Mutations in a minibinder against flagellar protein FlhE

The target is the flagellar protein FlhE from Enterobacterales.

Target sequence: MKRMATGLLMMCCSASALAASGSWSDSKAGVTLQNRGQMASAAMLSPAANAPVMQSPSAAIDTISWSYSLLGPEPAGLQVQLCSSSNRCQQLDAAQGQTRNFFGQSAQSSFRLVFGVEGQGRLNPPLRVVSQQVIVNYH

Starting minibinder sequence: SQEKPIDVIAKYGSFNDMMDAFKKFARERGFDPDANKGTEEYDEYMNEFMEIYAEKVQEALAQ

Predicted complex (target, then binder):
Amino acid sequence: MKRMATGLLMMCCSASALAASGSWSDSKAGVTLQNRGQMASAAMLSPAANAPVMQSPSAAIDTISWSYSLLGPEPAGLQVQLCSSSNRCQQLDAAQGQTRNFFGQSAQSSFRLVFGVEGQGRLNPPLRVVSQQVIVNYH
Amino acid sequence: SQEKPIDVIAKYGSFNDMMDAFKKFARERGFDPDANKGTEEYDEYMNEFMEIYAEKVQEALAQ
Repeated sequence: MKRMATGLLMMCCSASALAASGSWSDSKAGVTLQNRGQMASAAMLSPAANAPVMQSPSAAIDTISWSYSLLGPEPAGLQVQLCSSSNRCQQLDAAQGQTRNFFGQSAQSSFRLVFGVEGQGRLNPPLRVVSQQVIVNYH
Repeated sequence: SQEKPIDVIAKYGSFNDMMDAFKKFARERGFDPDANKGTEEYDEYMNEFMEIYAEKVQEALAQ
């Protein structure tokens, strides 16, 4: 109590920070691509309807961590894009990583991975994306 | 409800045709996408291109 009312005032800012910052994640099965020269869009990754971020319409993205897993070898010519529901995409150069390219966009955005393999002919083996994940860190 | 550019392209386009058109679009503007993969500039050109390309696909589907 004593002039140290520090505990009282502090705060208050803490409550604001909790309301504004956090993270959400989603993971789903991937896709299979049978041929070069084709592309496949994986399922949308979204916050759960009851996730805390859904109560924070002004929450903004800080960073996104992504990952996807392939069953089998990565084919030459693989191209993967991470795309937001606001139509911004980023080319991915690895099966996992972190990005700030969506910084400031709504943290309620959904994301999707899009897979393509350049060239012609059948993939042997097919491109099998077993799983995909995003983790969205926001403030 | 509304189809996003990437969904239009994935549904109705060809990956090879899209990539060929993208490379032409970028090179016409002085940007070599093959030499600059993994850059923010690449992503900016690709994002601009996908808006244009998806609109063309939508227009063709409408009539």

All the structures and binding effects we discuss come from computation, not from measurement.

We begin with K4L/D7W, and predicted binding is impaired. At the start, the binder's Lys4 hydrogen-bonds to the backbone of target Ser85 and touches target Asn87, while its Asp7 forms a salt bridge with target Arg112. The variant cannot be placed reliably. Hydrophobic side chains probably forfeit those polar bonds, but we cannot apportion the blame.

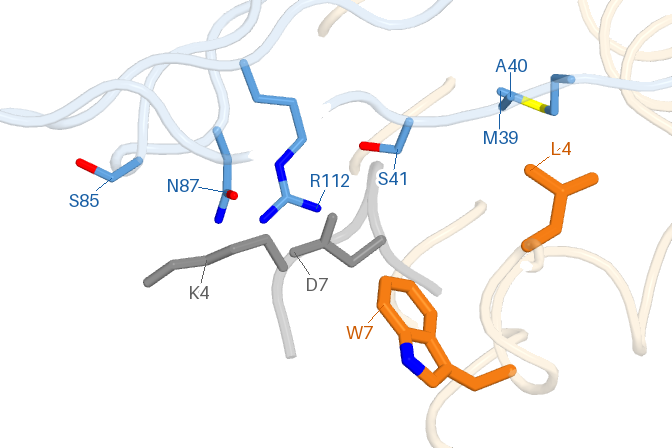
K4L/D7W laid onto the earlier pose, with old side chains gray, new ones orange and target residues, including Ser85, Asn87 and Arg112, blue. The close-ups each come from a single predicted structure, whose polar contacts are dashed; the discussion ignores those that don't recur across predictions.

In round two, the computed effect of M18H is a reduction in binding against the working design, meaning our best so far. The binder's Met18 only grazes target Met39, and histidine leaves the pose uncertain. So faint a contact hardly explains the loss.

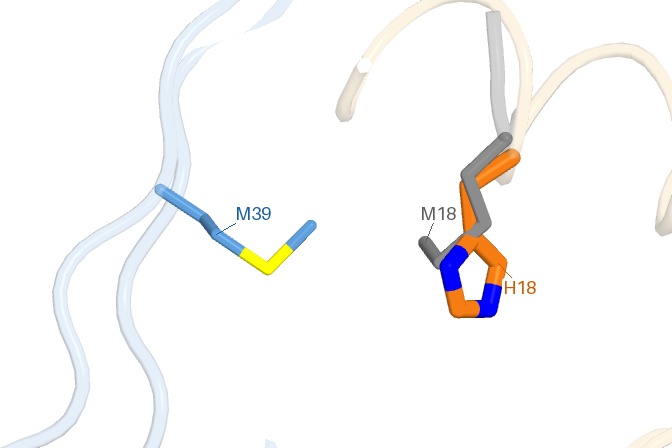
M18H beside target Met39.

Next, N47M appears detrimental to modelled binding. Asn47, in the binder's third helix, rests against target Arg88 and Cys89 and hydrogen-bonds to the latter's backbone. Methionine has no amide to make that bond, which may be why no dependable pose emerges.

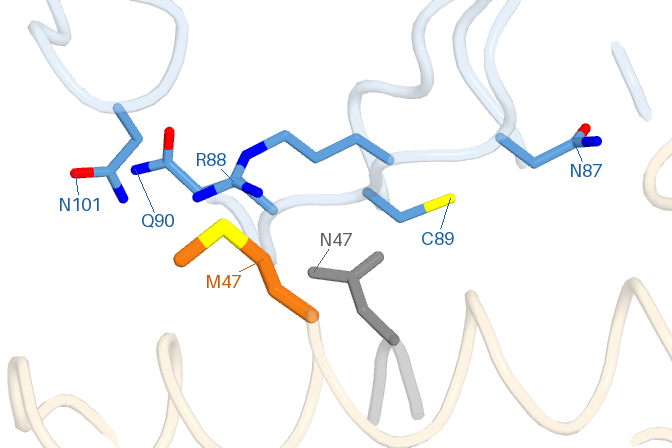
N47M with target Asn87, Arg88, Cys89 and Gln90.

For S14D/N16T, predicted affinity is far higher, and this becomes the working design. Binder residue 14 still just brushes target Gly37. Thr16, in the binder's second helix, keeps asparagine's hydrogen bond to the backbone of target Gly119 and now packs there instead of on Gly37. Binder Met19 also reaches target Glu118. This round alone cannot divide the credit.

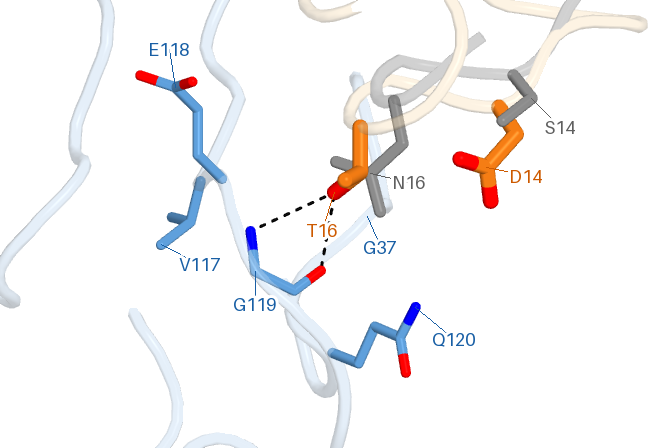
S14D/N16T near target Gly37, Glu118 and Gly119.

With K37Y in place, binding is predicted to be about the same, so we keep lysine. In this binder loop, lysine skims target Gln79 and Gln91, whereas tyrosine leans on Gln91 and hydrogen-bonds to the backbone of target Leu92. Added contacts need not improve a design.

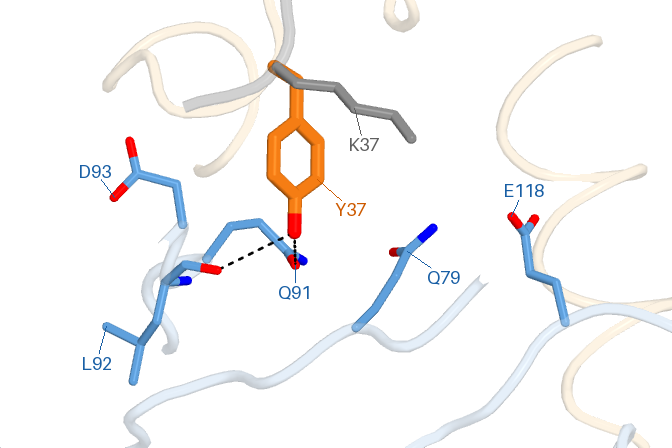
K37Y among target Gln79, Gln91 and Leu92.

Once D14T is in the sequence, we expect far lower affinity. The pose becomes doubtful, although the binder's Asp14 scarcely meets target Gly37. Aspartate sits just before the second helix, so its negative charge may stabilize that helix's start in a way neutral threonine cannot.

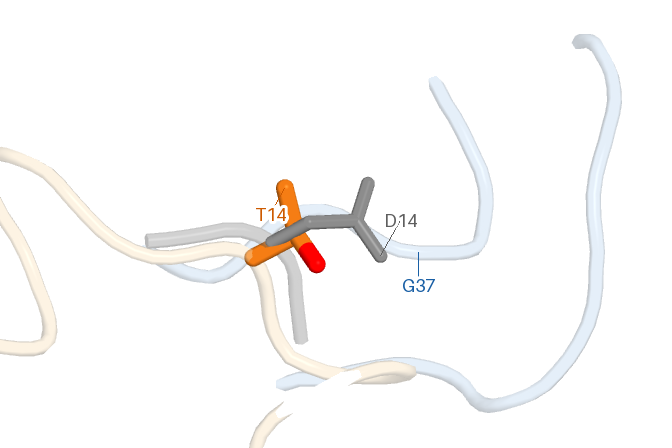
D14T beside target Gly37.

In round seven, the D43E variant is severely impaired in predicted binding. Asp43, in the binder's third helix, lies against target Gln90 and hydrogen-bonds to the backbone of target Gln91. Glutamate keeps the charge yet yields no trustworthy pose, suggesting that its extra length spoils the fit.

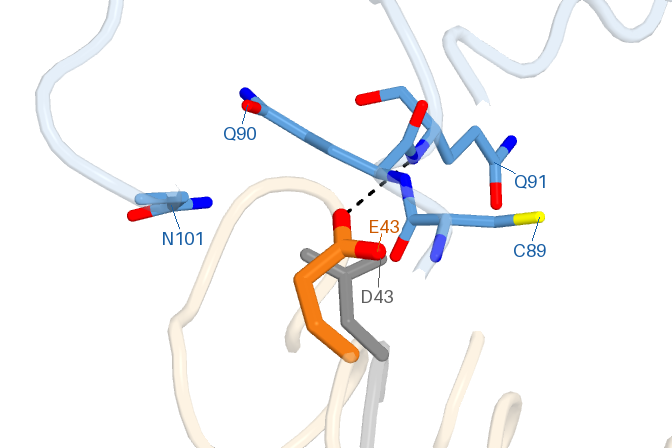
D43E with target Cys89, Gln90, Gln91 and Asn101.

The effect of Y42A, judged against the working design, is a reduction in computed binding. The binder's Tyr42 rests on target Gln91, while alanine makes no lasting contact. A new salt bridge from binder Glu44 to target Arg88 apparently cannot make up for the missing ring.

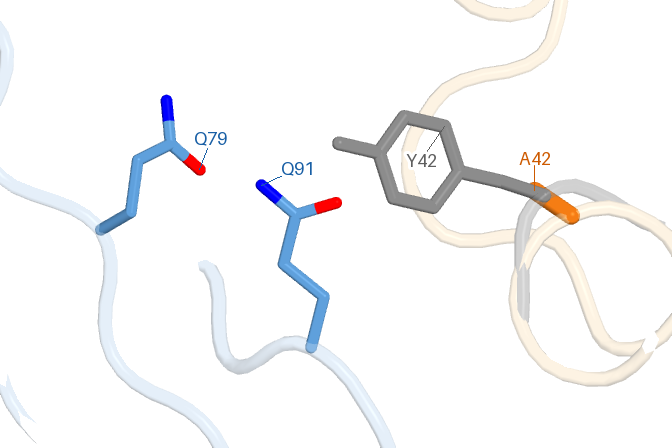
Y42A near target Gln79 and Gln91.

F15S appears highly detrimental to predicted binding. Phe15, in the binder's second helix, nestles among target Gly37, Met39, Gln79, Gly116, Val117 and Glu118, and shares a backbone hydrogen bond with Gly37. With serine, the binder has no convincing placement, presumably because a small polar group cannot cover that broad patch.

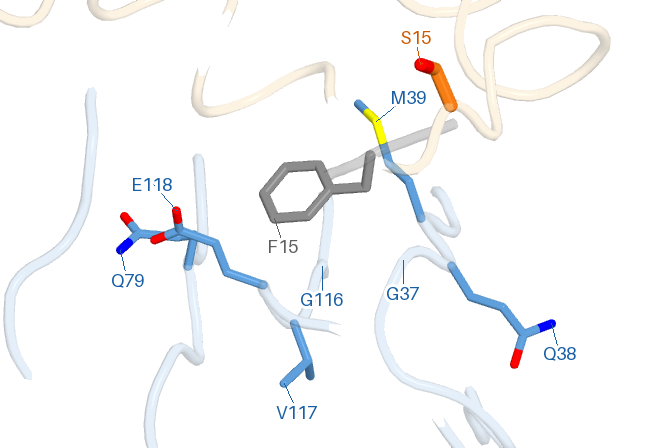
F15S laid onto the earlier pose, among target Gly37, Met39, Gln79 and Val117.

For K23R, computed affinity is higher, and we carry it forward. Both side chains form a salt bridge from the binder's second helix to target Glu118, though arginine's broad guanidinium may pair better. Elsewhere, the backbone of binder Gly38 gains a hydrogen bond to target Gln91, and binder Glu44 pairs with target Arg88.

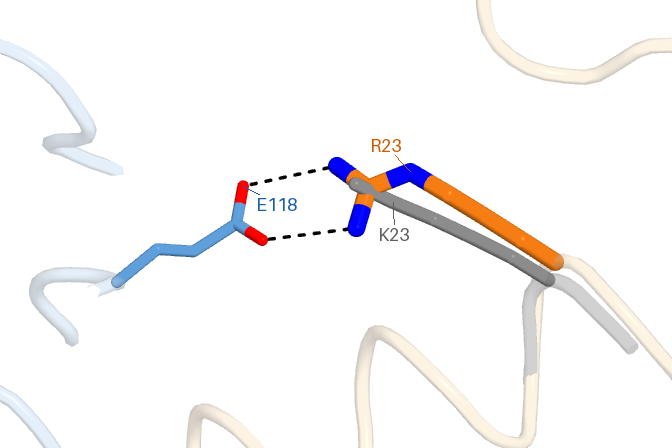
K23R beside target Glu118.

With D14Q in place, modelled binding is much weaker than for the working design. The slight touch of binder Asp14 on target Gly37 gives way to an unresolved pose. Glutamine is polar but longer and uncharged, so polarity alone seems insufficient.

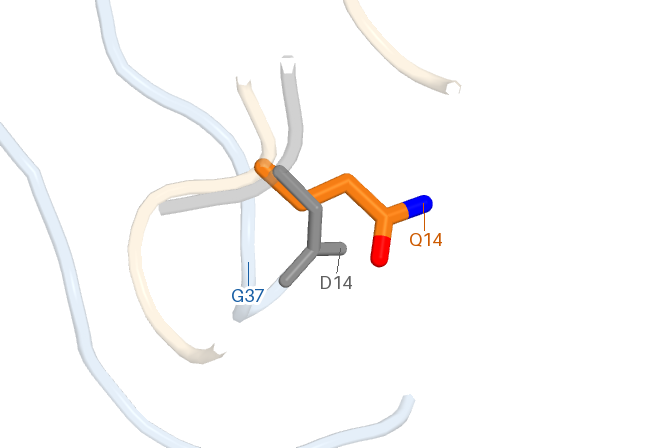
D14Q laid onto the earlier pose, near target Gly37.

Once D14I is introduced, expected affinity is far lower, again without a reliable pose. Isoleucine offers bulk where aspartate hardly touches target Gly37, but no charge, which fits the idea that this position supports the binder's own helix.

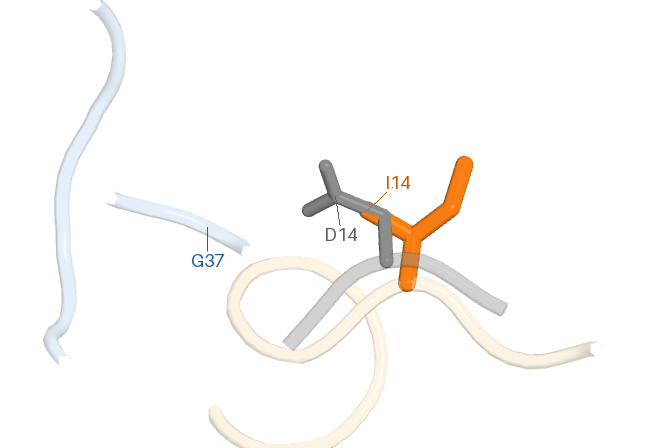
D14I next to target Gly37.

In round thirteen, predicted binding of the N47D variant is greatly impaired. Aspartate gives up asparagine's packing and hydrogen bond at target Cys89 for a salt bridge with target Arg88. Meanwhile, binder Glu44 loses that arginine and binder Met50 leaves Cys89. The amide, which can donate a hydrogen bond, seems worth more here than a charge pair.

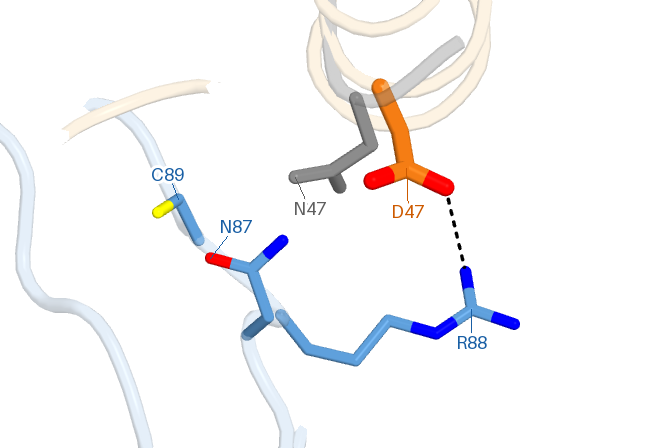
N47D with target Asn87, Arg88 and Cys89.

The computed effect of T16N is a reduction in binding. This restores the binder's original asparagine while keeping Asp14, so threonine contributes in its own right. Both residues touch target Gly119 and hydrogen-bond to its backbone, so those contacts leave the preference unexplained.

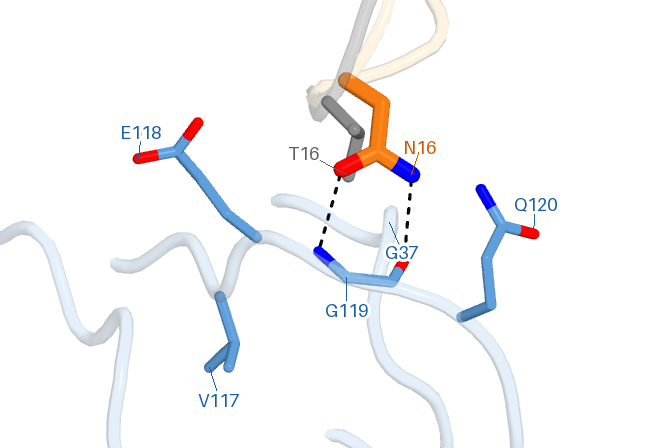
T16N near target Glu118, Gly119 and Gln120.

D14L/M50T appears strongly detrimental to modelled binding. Leucine, like aspartate, only grazes target Gly37. Met50, in the binder's third helix, lies on target Cys89, but the shorter threonine holds no steady contact, and binder Gly38 and Tyr42 lose hydrogen bonds to target Gln91. Since replacing Asp14 is costly in other rounds, we cannot say what M50T does alone.

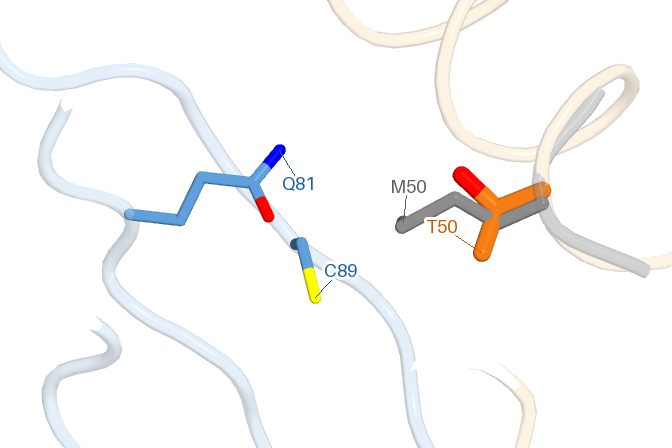
M50T beside target Gln81 and Cys89.

For K4S, predicted affinity is far higher, giving us a new working design. The binder's Lys4 contacts target Ser85 and Asn87, whereas serine hydrogen-bonds to target Arg112, which binder Ile6 now touches too. Binder Lys37 gains a hydrogen bond to target Gln79, although binder Gly38 and Tyr42 lose theirs to target Gln91. A small, neutral hydroxyl plausibly suits the arginine's surroundings better than another positive charge.

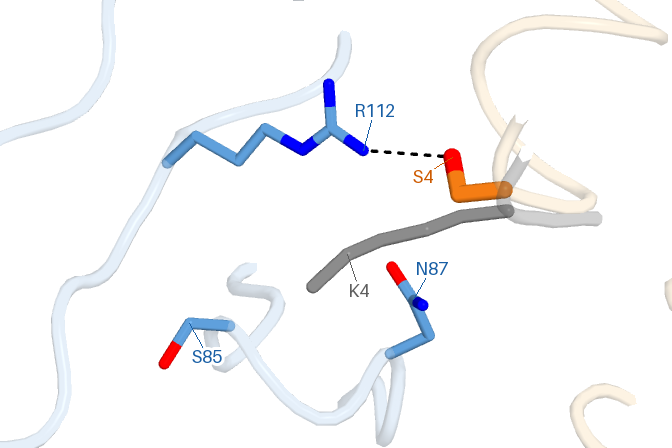
K4S with target Ser85, Asn87 and Arg112.

With D43P in place, binding is predicted to be much weaker. Proline touches target Arg88, Cys89, Gln90 and Asn101, but lacks aspartate's hydrogen bond to the backbone of target Gln91. Binder Asn47 also loses its bond to Cys89. Those losses, perhaps with strain in the third helix, seem to outweigh the added packing.

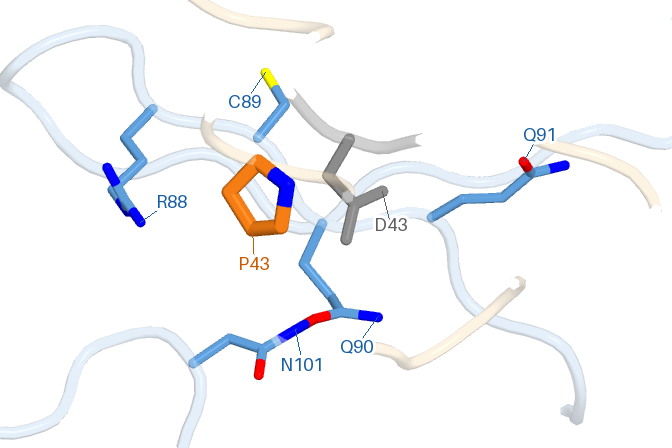
D43P among target Arg88, Cys89, Gln90, Gln91 and Asn101.

Once D43M is in the sequence, we expect lower affinity, so aspartate stays. Methionine spreads across target Arg88, Cys89, Gln90, Asn101 and Phe102, but it too lacks the bond to the backbone of target Gln91, and binder Asn47 stops packing against Cys89. Again, wider contact seems a poor trade for a well-placed hydrogen bond.

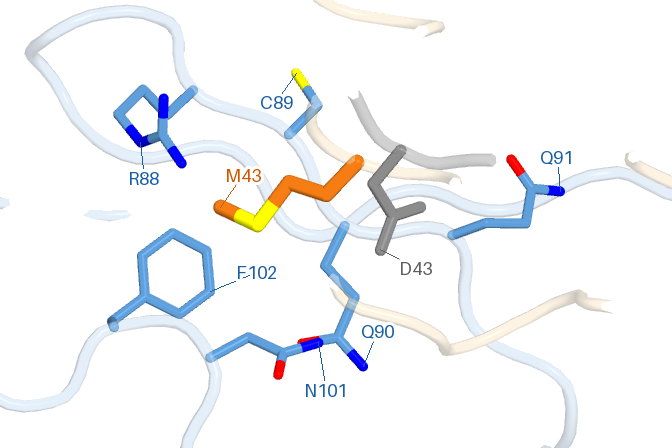
D43M among target Arg88, Gln90, Gln91, Asn101 and Phe102.

The best design overall therefore carries K4S/S14D/N16T/K23R. It has a confidently modelled interface and is predicted to bind far better than the start.

Final sequence: SQESPIDVIAKYGDFTDMMDAFRKFARERGFDPDANKGTEEYDEYMNEFMEIYAEKVQEALAQ

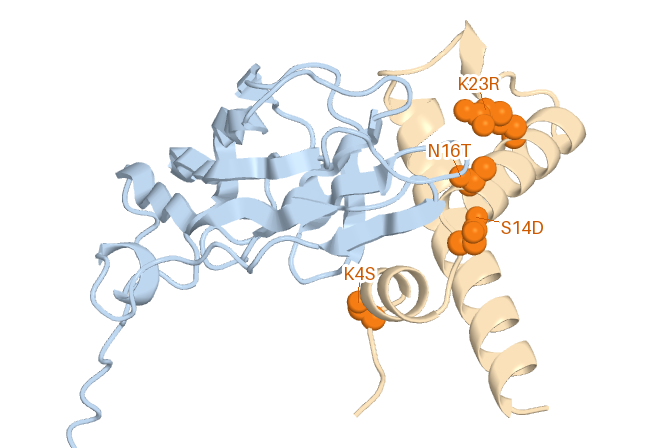
The whole final complex, with the target pale blue, the binder pale orange and the side chains of K4S/S14D/N16T/K23R as orange spheres.

So what does FlhE want from a binder? The predictions favor a large aromatic side chain, the binder's Phe15, on the target patch around Gly37, Met39 and Val117. Nearby on the binder, they favor Asp14 ahead of the second helix, Thr16 against target Gly119, and Arg23 paired with target Glu118. Along the target strand from Arg88 to Gln91, they prefer the binder's short, polar Asp43 and Asn47, which hydrogen-bond to the backbone, with its Tyr42 ring packed alongside. At target Arg112, they favor a small hydroxyl, binder Ser4, next to the retained salt bridge from binder Asp7.

The same predictions argue against shrinking the binder's Phe15 or Tyr42, replacing its Asp14 with a neutral residue, or putting histidine at position 18. They also warn against trading the hydrogen bonds made by binder positions 43 and 47 for extra packing or a new salt bridge.